# Shaping a minibinder against a four-helix bundle protein

The target is a four-helix bundle protein from a Calditrichota bacterium, possibly a single domain of it.

Target sequence: MRNYDLQERLICLSLSIIDLVKLIKKDFTGMHLSKQLIRSGTSITLNYGEAQNAESRSDFVHKLSIILKELRESFACIELLIRSNLLNNEAARRVQNEIDQMIAILYKSQQTALKNRKKS

Starting minibinder, 80 residues: MTPFEILIDAKVEVIKNGGKDSDGILKMAKKIKKDAKALHDKLEKAGDPAYEDKIKELALAQATATLVIDLIEAYQEAAQ

The site is helical. Target A76, C77 and L80 form a nonpolar center, flanked by charged target residues R72, E73, E79 and R83. Target F28, T29 and H32 lie toward one end, and target F75 and Y107 toward the other. The starting binder meets the site with helices 1 and 3.

All structures here are computed rather than measured, and every effect on binding reflects a prediction model's judgment of the interface. Each design is compared with the parent sequence, meaning the best so far. Residues belong to the binder unless labelled as the target's.

## Helix 3 and the center of the site

Q: What happens with K56R/D70N, both in helix 3?

A: Predicted binding hardly changes, and the parent sequence stays. K56 has no stable partner, and arginine only grazes target R72. Position 70 brushes target H32 and Q36 with or without its charge. Both swaps are conservative and seem too peripheral to matter.

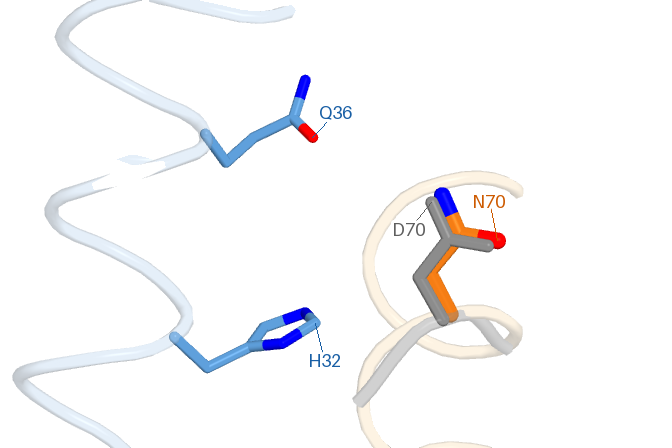
D70N beside target H32 and Q36, with the old side chain gray, the new one orange and target residues blue. These views use one predicted model apiece and draw its polar contacts as dashes; only those that persist from model to model count as bonds in the text.

Q: How about E44L in helix 2 with L60M in helix 3?

A: The design scores level with the parent sequence and is not kept. L44 just reaches target Q111, where glutamate had no lasting contact. M60 stays against target F75 but trades target A76 for R72, while D70 gains a hydrogen bond to target Q36. One flexible nonpolar side chain plausibly stands in for another.

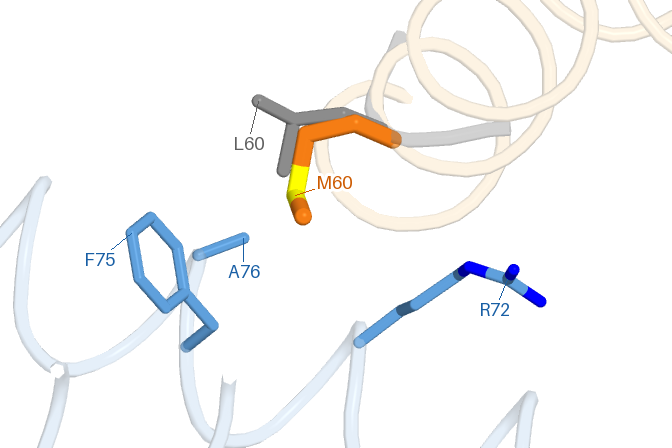
L60M with target R72, F75 and A76.

Q: What does L67A/A74Y do along helix 3?

A: It is predicted to impair binding severely. L67 nestles among target Q36, A76, C77 and L80, whereas alanine scarcely reaches target L80. Position 74 meets target F28 either way. A gap over the nonpolar center is the likely cause, although the bulky tyrosine may contribute.

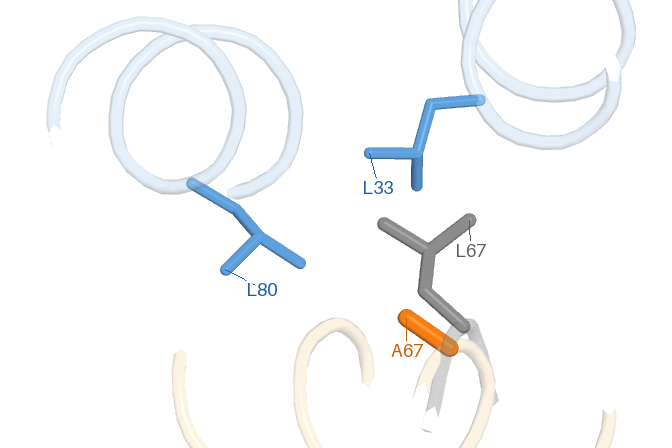
L67A with target L33 and L80, the old binder overlaid on the new pose.

Q: Suppose we pair F4L in helix 1 with A63I in helix 3?

A: By the model, this design is less likely to bind. F4 rests against target E79, and the smaller leucine loses that contact. I63 keeps alanine's neighbors, target R72 and E73, but I8 leaves target L80 and A59 leaves target R72. Lost aromatic surface or crowding at 63 could each be responsible.

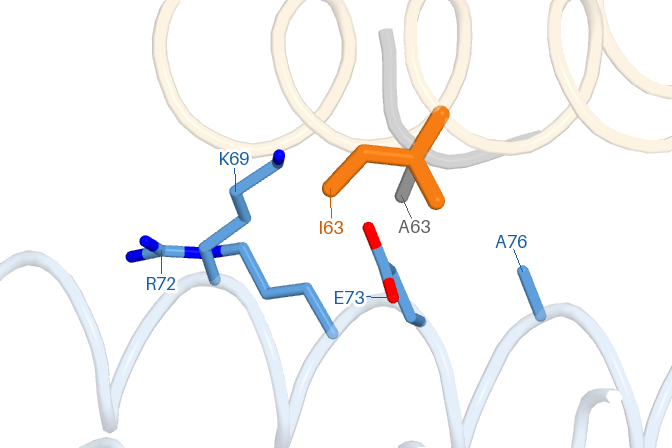
A63I among target K69, R72, E73 and A76.

Q: What follows from I15L/Y75L, in helices 1 and 3?

A: The prediction is about the same, so neither swap is retained. L15 meets target T29 as isoleucine does. L75 gives up tyrosine's hydrogen bond to target T29 but still lies against target F28, suggesting that nonpolar contact matters more here than the hydroxyl.

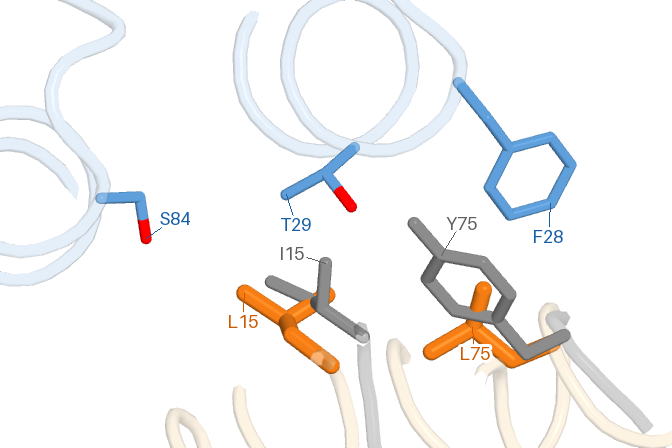
Y75L and I15L with target F28, T29 and S84.

Q: Where does L60F/L67G leave the design?

A: Far below the parent sequence in the prediction. F60 preserves the contacts with target F75 and A76. Glycine has no side chain to fill leucine's central seat and only skims target Q36 and L80. I8 also loses target L80, though A74 gains target H32. As with alanine, an emptied position 67 is the main suspect, and glycine may loosen the helix too.

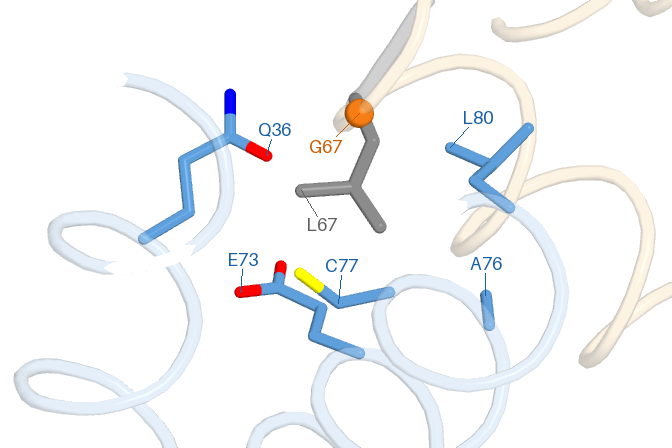
L67G facing target Q36, E73, A76, C77 and L80.

Q: And L60K/L71P, again in helix 3?

A: Binding becomes much less likely, by the model. K60 keeps target F75 but not A76, and P71 loses leucine's hold on target T29 and H32. The binder shifts, separating K11 from target S84 and L67 from target A76. Proline lacks the backbone hydrogen that helices rely on, so distortion is a reasonable inference, though the swaps are not tested separately.

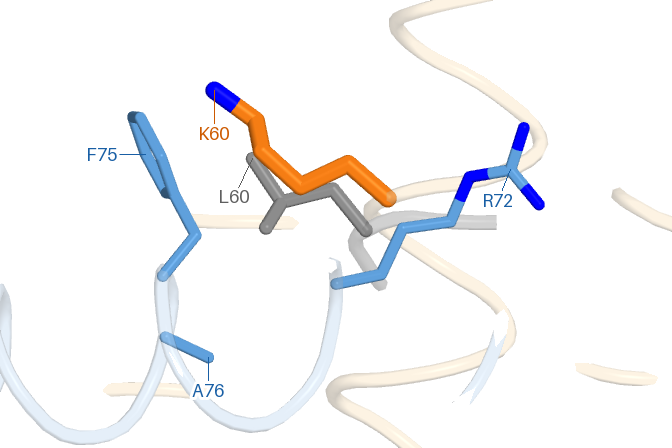
L60K with target R72, F75 and A76.

Q: What would you expect from T66R/Y75W on the same helix?

A: Predicted binding holds steady, and the parent sequence remains. Where threonine grazes target E73, R66 forms a salt bridge, but it also approaches the positive target K69, so attraction and repulsion may cancel. W75 covers target F28 without tyrosine's hydrogen bond to target T29.

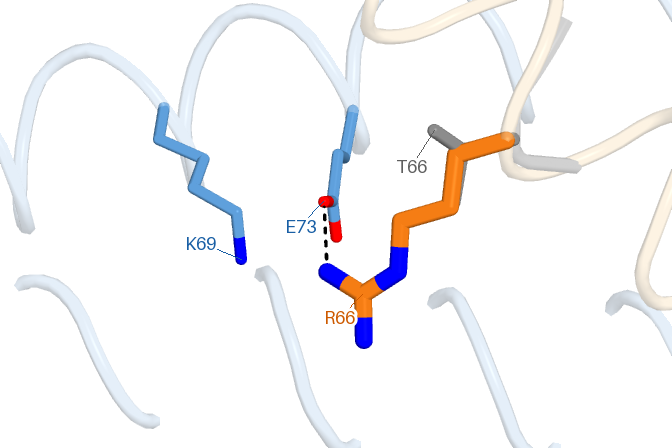
T66R near target K69 and E73.

## The charged flanks at target R72 and R83

Q: What comes of H40R/L60R, in helices 2 and 3?

A: The pair is predicted to improve binding, and this design becomes the parent sequence. H40 has no regular target partner, while R40 sits near the like-charged target R72. R60 still leans on target F75 but no longer on target A76. These contacts do not explain the gain, and neither swap can claim it alone.

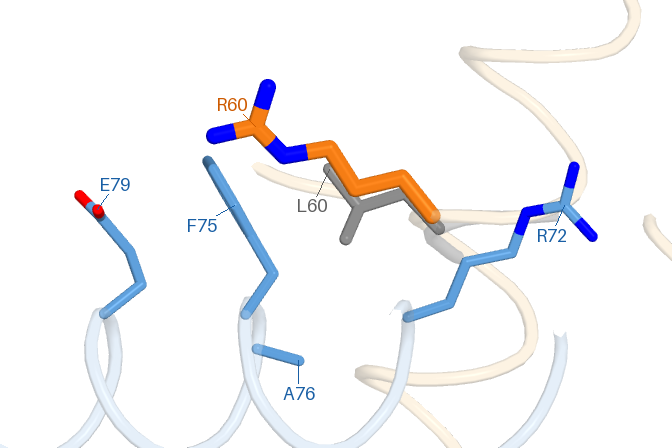
L60R with target R72, F75, A76 and E79.

Q: How does I8E/E52D fare, in helices 1 and 3?

A: It scores above the parent sequence, and both swaps are carried forward. Position 8 still lies against target R83, now with a complementary charge. The shorter D52 keeps glutamate's contact with target Y107 and adds a hydrogen bond to it. R60 also gains a salt bridge to target D100. Any of these polar matches could contribute.

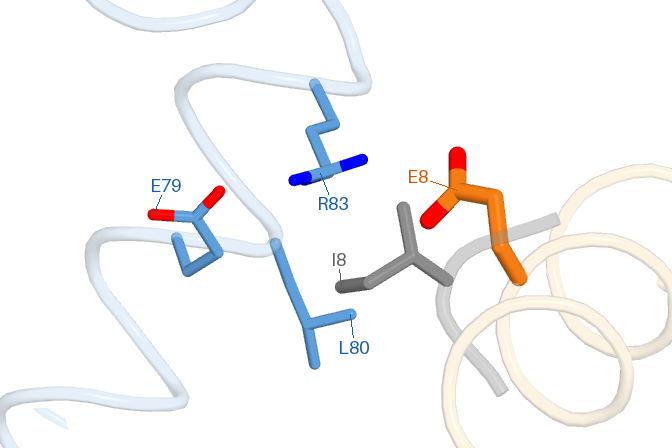
I8E beside target E79, L80 and R83.

Q: What about K11A in helix 1, with R60L restoring the original leucine?

A: By the model, binding is more likely, making this the new parent sequence. Position 11 trades a hydrogen bond to target S84 for nonpolar contact with target L80. Position 60 leaves target F75 and the salt bridge to target D100, settling against target R72. F4 gains target F75 and A76, and E8 gains target E79, while L67, L71 and A74 shed contacts. A closer fit of helix 1 may outweigh those losses.

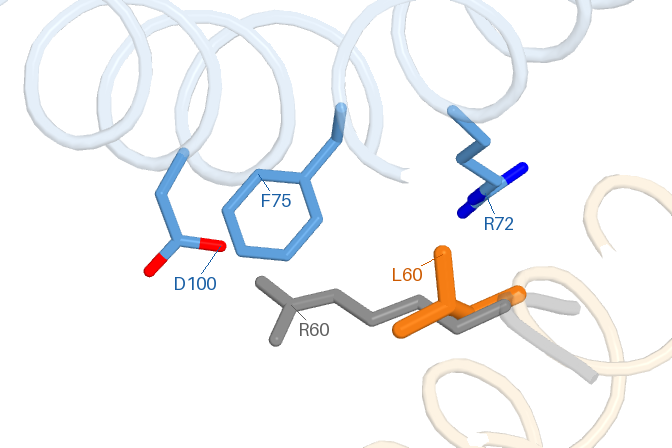
R60L with target R72, F75 and D100.

Q: What is the effect of L60N/A74L in helix 3?

A: A large drop in predicted binding. The polar N60 only brushes target R72, which leucine rests against. L74 keeps alanine's contact with target H32 and adds target F28. Meanwhile F4 loses target A76 and E8 lets go of target L80. Helix 1 seems to be dislodged somewhat, but either swap could be the cause.

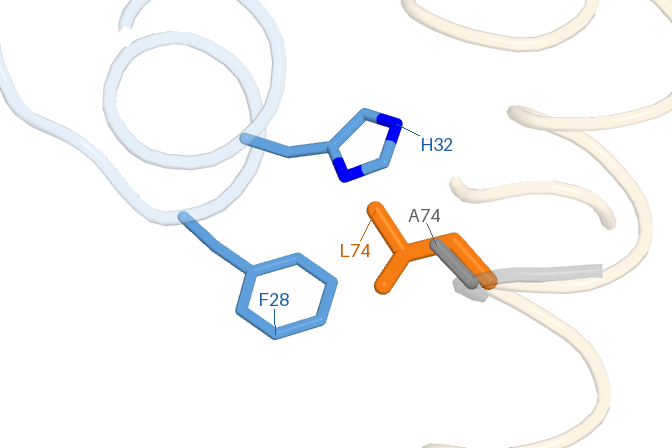
A74L beside target F28 and H32.

Q: What if E8I restores isoleucine in helix 1, alongside A59K in helix 3?

A: The model sees little difference, so E8 and A59 stay. I8 touches target E79, L80 and R83 as glutamate does, without its hydrogen bond to the backbone of target L80. K59 keeps alanine's contact with target R72 but brings a like charge close. Filling the space at position 8 may count for more than charge.

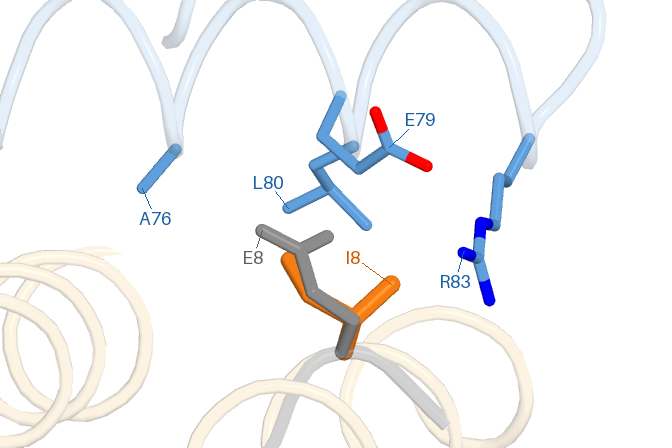
E8I among target A76, E79, L80 and R83.

## The ends of the site at target F28 and Y107

Q: How does the model treat D70N/Y75D in helix 3?

A: It scores the design far below the parent sequence. N70 remains at the fringe of target H32 and Q36. D75 loses the hydrogen bond to target T29 and sets a charge against the ring of target F28, while F4 comes away from target F75, A76 and E79. Since D70N appears harmless in an earlier pair, suspicion falls on D75, whose carboxylate is costly to shield from water.

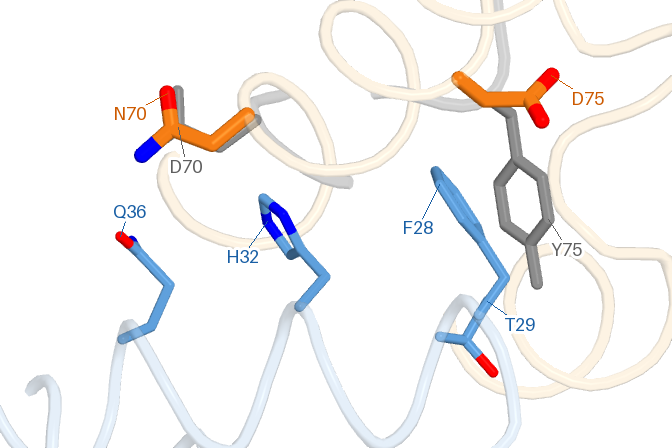
Y75D and D70N with target F28, T29, H32 and Q36.

Q: What about D52K/Y75L, toward opposite ends of helix 3?

A: Predicted binding is essentially unchanged, and the parent sequence stands. K52 still lies along target Y107 and L75 against target F28, although the hydrogen bonds to target Y107 and T29 disappear and L67 slips off target L80. Those hydrogen bonds look dispensable.

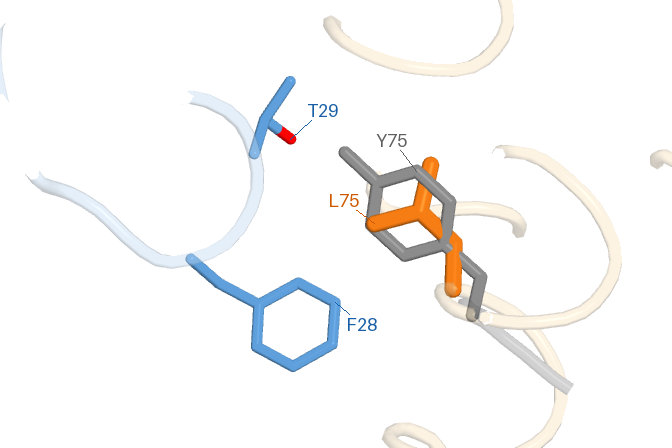
Y75L with target F28 and T29.

Q: Where does I55V/Y75E land, also in helix 3?

A: This design is far less likely to bind, by the model. V55 keeps isoleucine's contact with target Y107, and E75 keeps both target F28 and the hydrogen bond to target T29. Elsewhere, F4 loses target A76 and E79, and E8 loses its hydrogen bond to target L80. As with aspartate, an acid against target F28 is the likeliest problem, even with the local hydrogen bond intact.

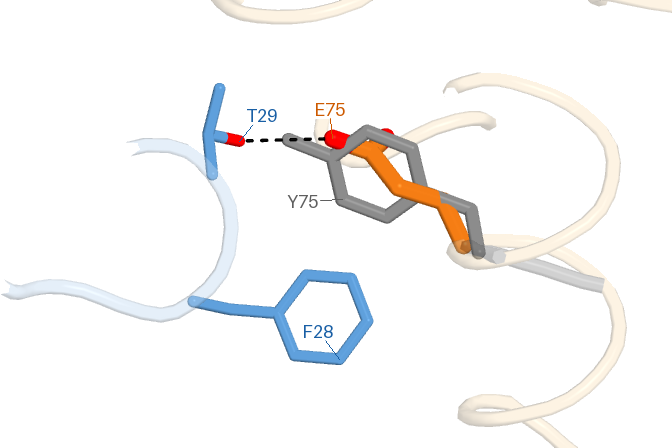
Y75E with target F28 and T29.

Q: What happens with E5N in helix 1 and K56I in helix 3?

A: The swaps are predicted to impair binding greatly. Position 5 only grazes target R83 before and after, and I56 gains a contact with target Y107 that lysine lacks. These local changes do not explain the drop. F4 does lose target F75, A76 and E79, which may matter more than the salt bridge E8 gains with target R83.

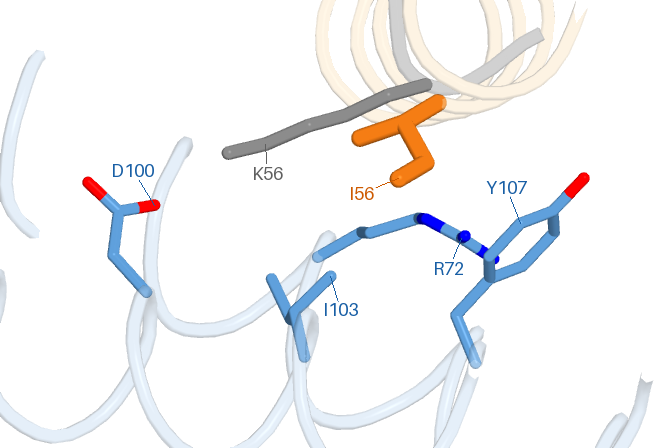
K56I with target R72, D100, I103 and Y107.

Q: How does D52A/Y75L compare?

A: It scores on a par with the parent sequence and is not adopted. Even alanine maintains contact with target Y107, and leucine again covers target F28, each without the former hydrogen bond. A74 gains target F28 as L67 loses target L80. Position 52 appears to accept quite varied chemistry.

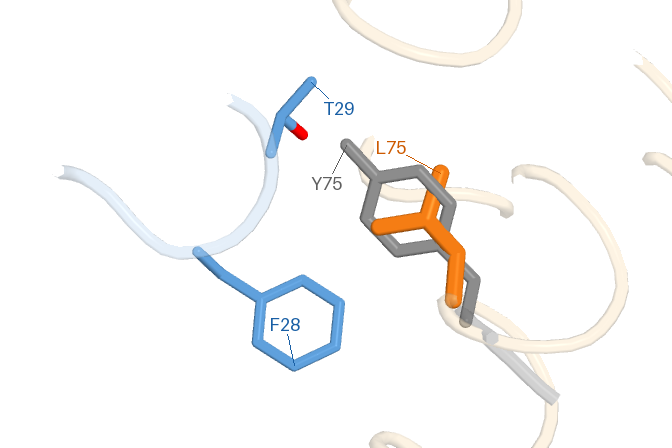
Y75L next to target F28 and T29.

Q: What does I55N/L60T do in helix 3?

A: It leaves predicted binding about where it was, so the parent sequence stays. N55 meets target Y107 as isoleucine does, while T60 only skims target R72, which leucine reaches fully. Neither position seems to need a large nonpolar side chain. That hints that A74L drives the earlier L60N/A74L loss, though threonine and asparagine are not equivalent.

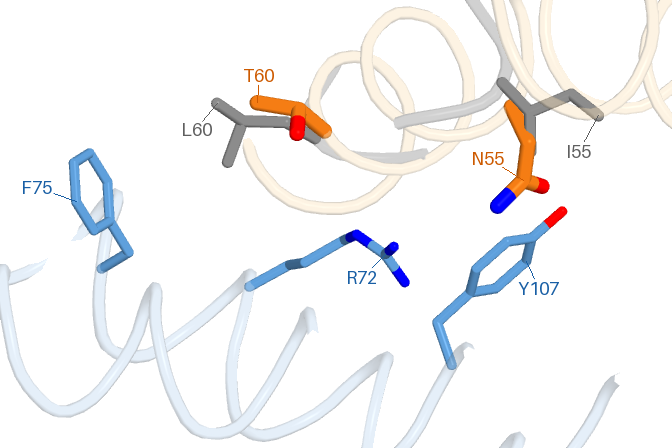
I55N and L60T with target R72, F75 and Y107.

## The whole interface

The best design carries I8E/K11A/H40R/E52D, with leucine back at 60, and by the model it is far more likely to bind than the start.

Final sequence: MTPFEILEDAAVEVIKNGGKDSDGILKMAKKIKKDAKALRDKLEKAGDPAYDDKIKELALAQATATLVIDLIEAYQEAAQ

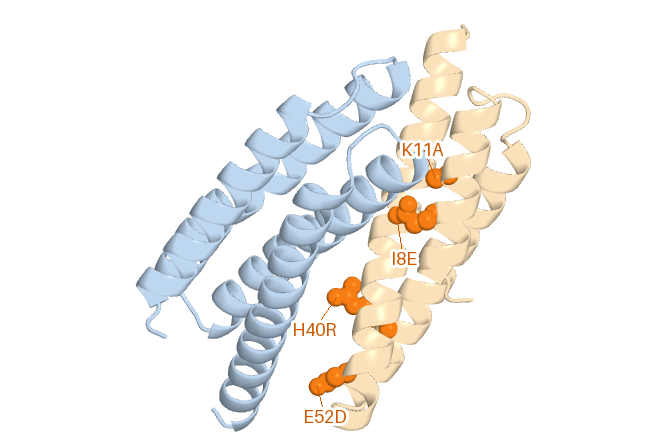
The final complex, with the target pale blue, the binder pale orange and side chains that differ from the start as orange spheres.

The predictions favor a substantial nonpolar side chain, here leucine, at 67 over target A76, C77 and L80. At 75 they favor an aromatic residue or leucine against target F28, with the hydrogen bond to target T29 optional. They also favor a closely seated helix 1: aromatic F4 against target F75, A76 and E79, glutamate or isoleucine at 8 along target L80 and R83, and a small A11 beside target L80.

Positions 52 and 55 near target Y107, and 60 near target R72, accept both polar and nonpolar side chains. R40 arrives in a favorable pair, but its role is unexplained.

The predictions argue against shrinking 67, placing an acid at 75 or putting proline at 71, and more tentatively against enlarging 63 or 74, replacing F4 or introducing E5N/K56I. Because the swaps come in pairs, each of these single-position lessons remains an inference.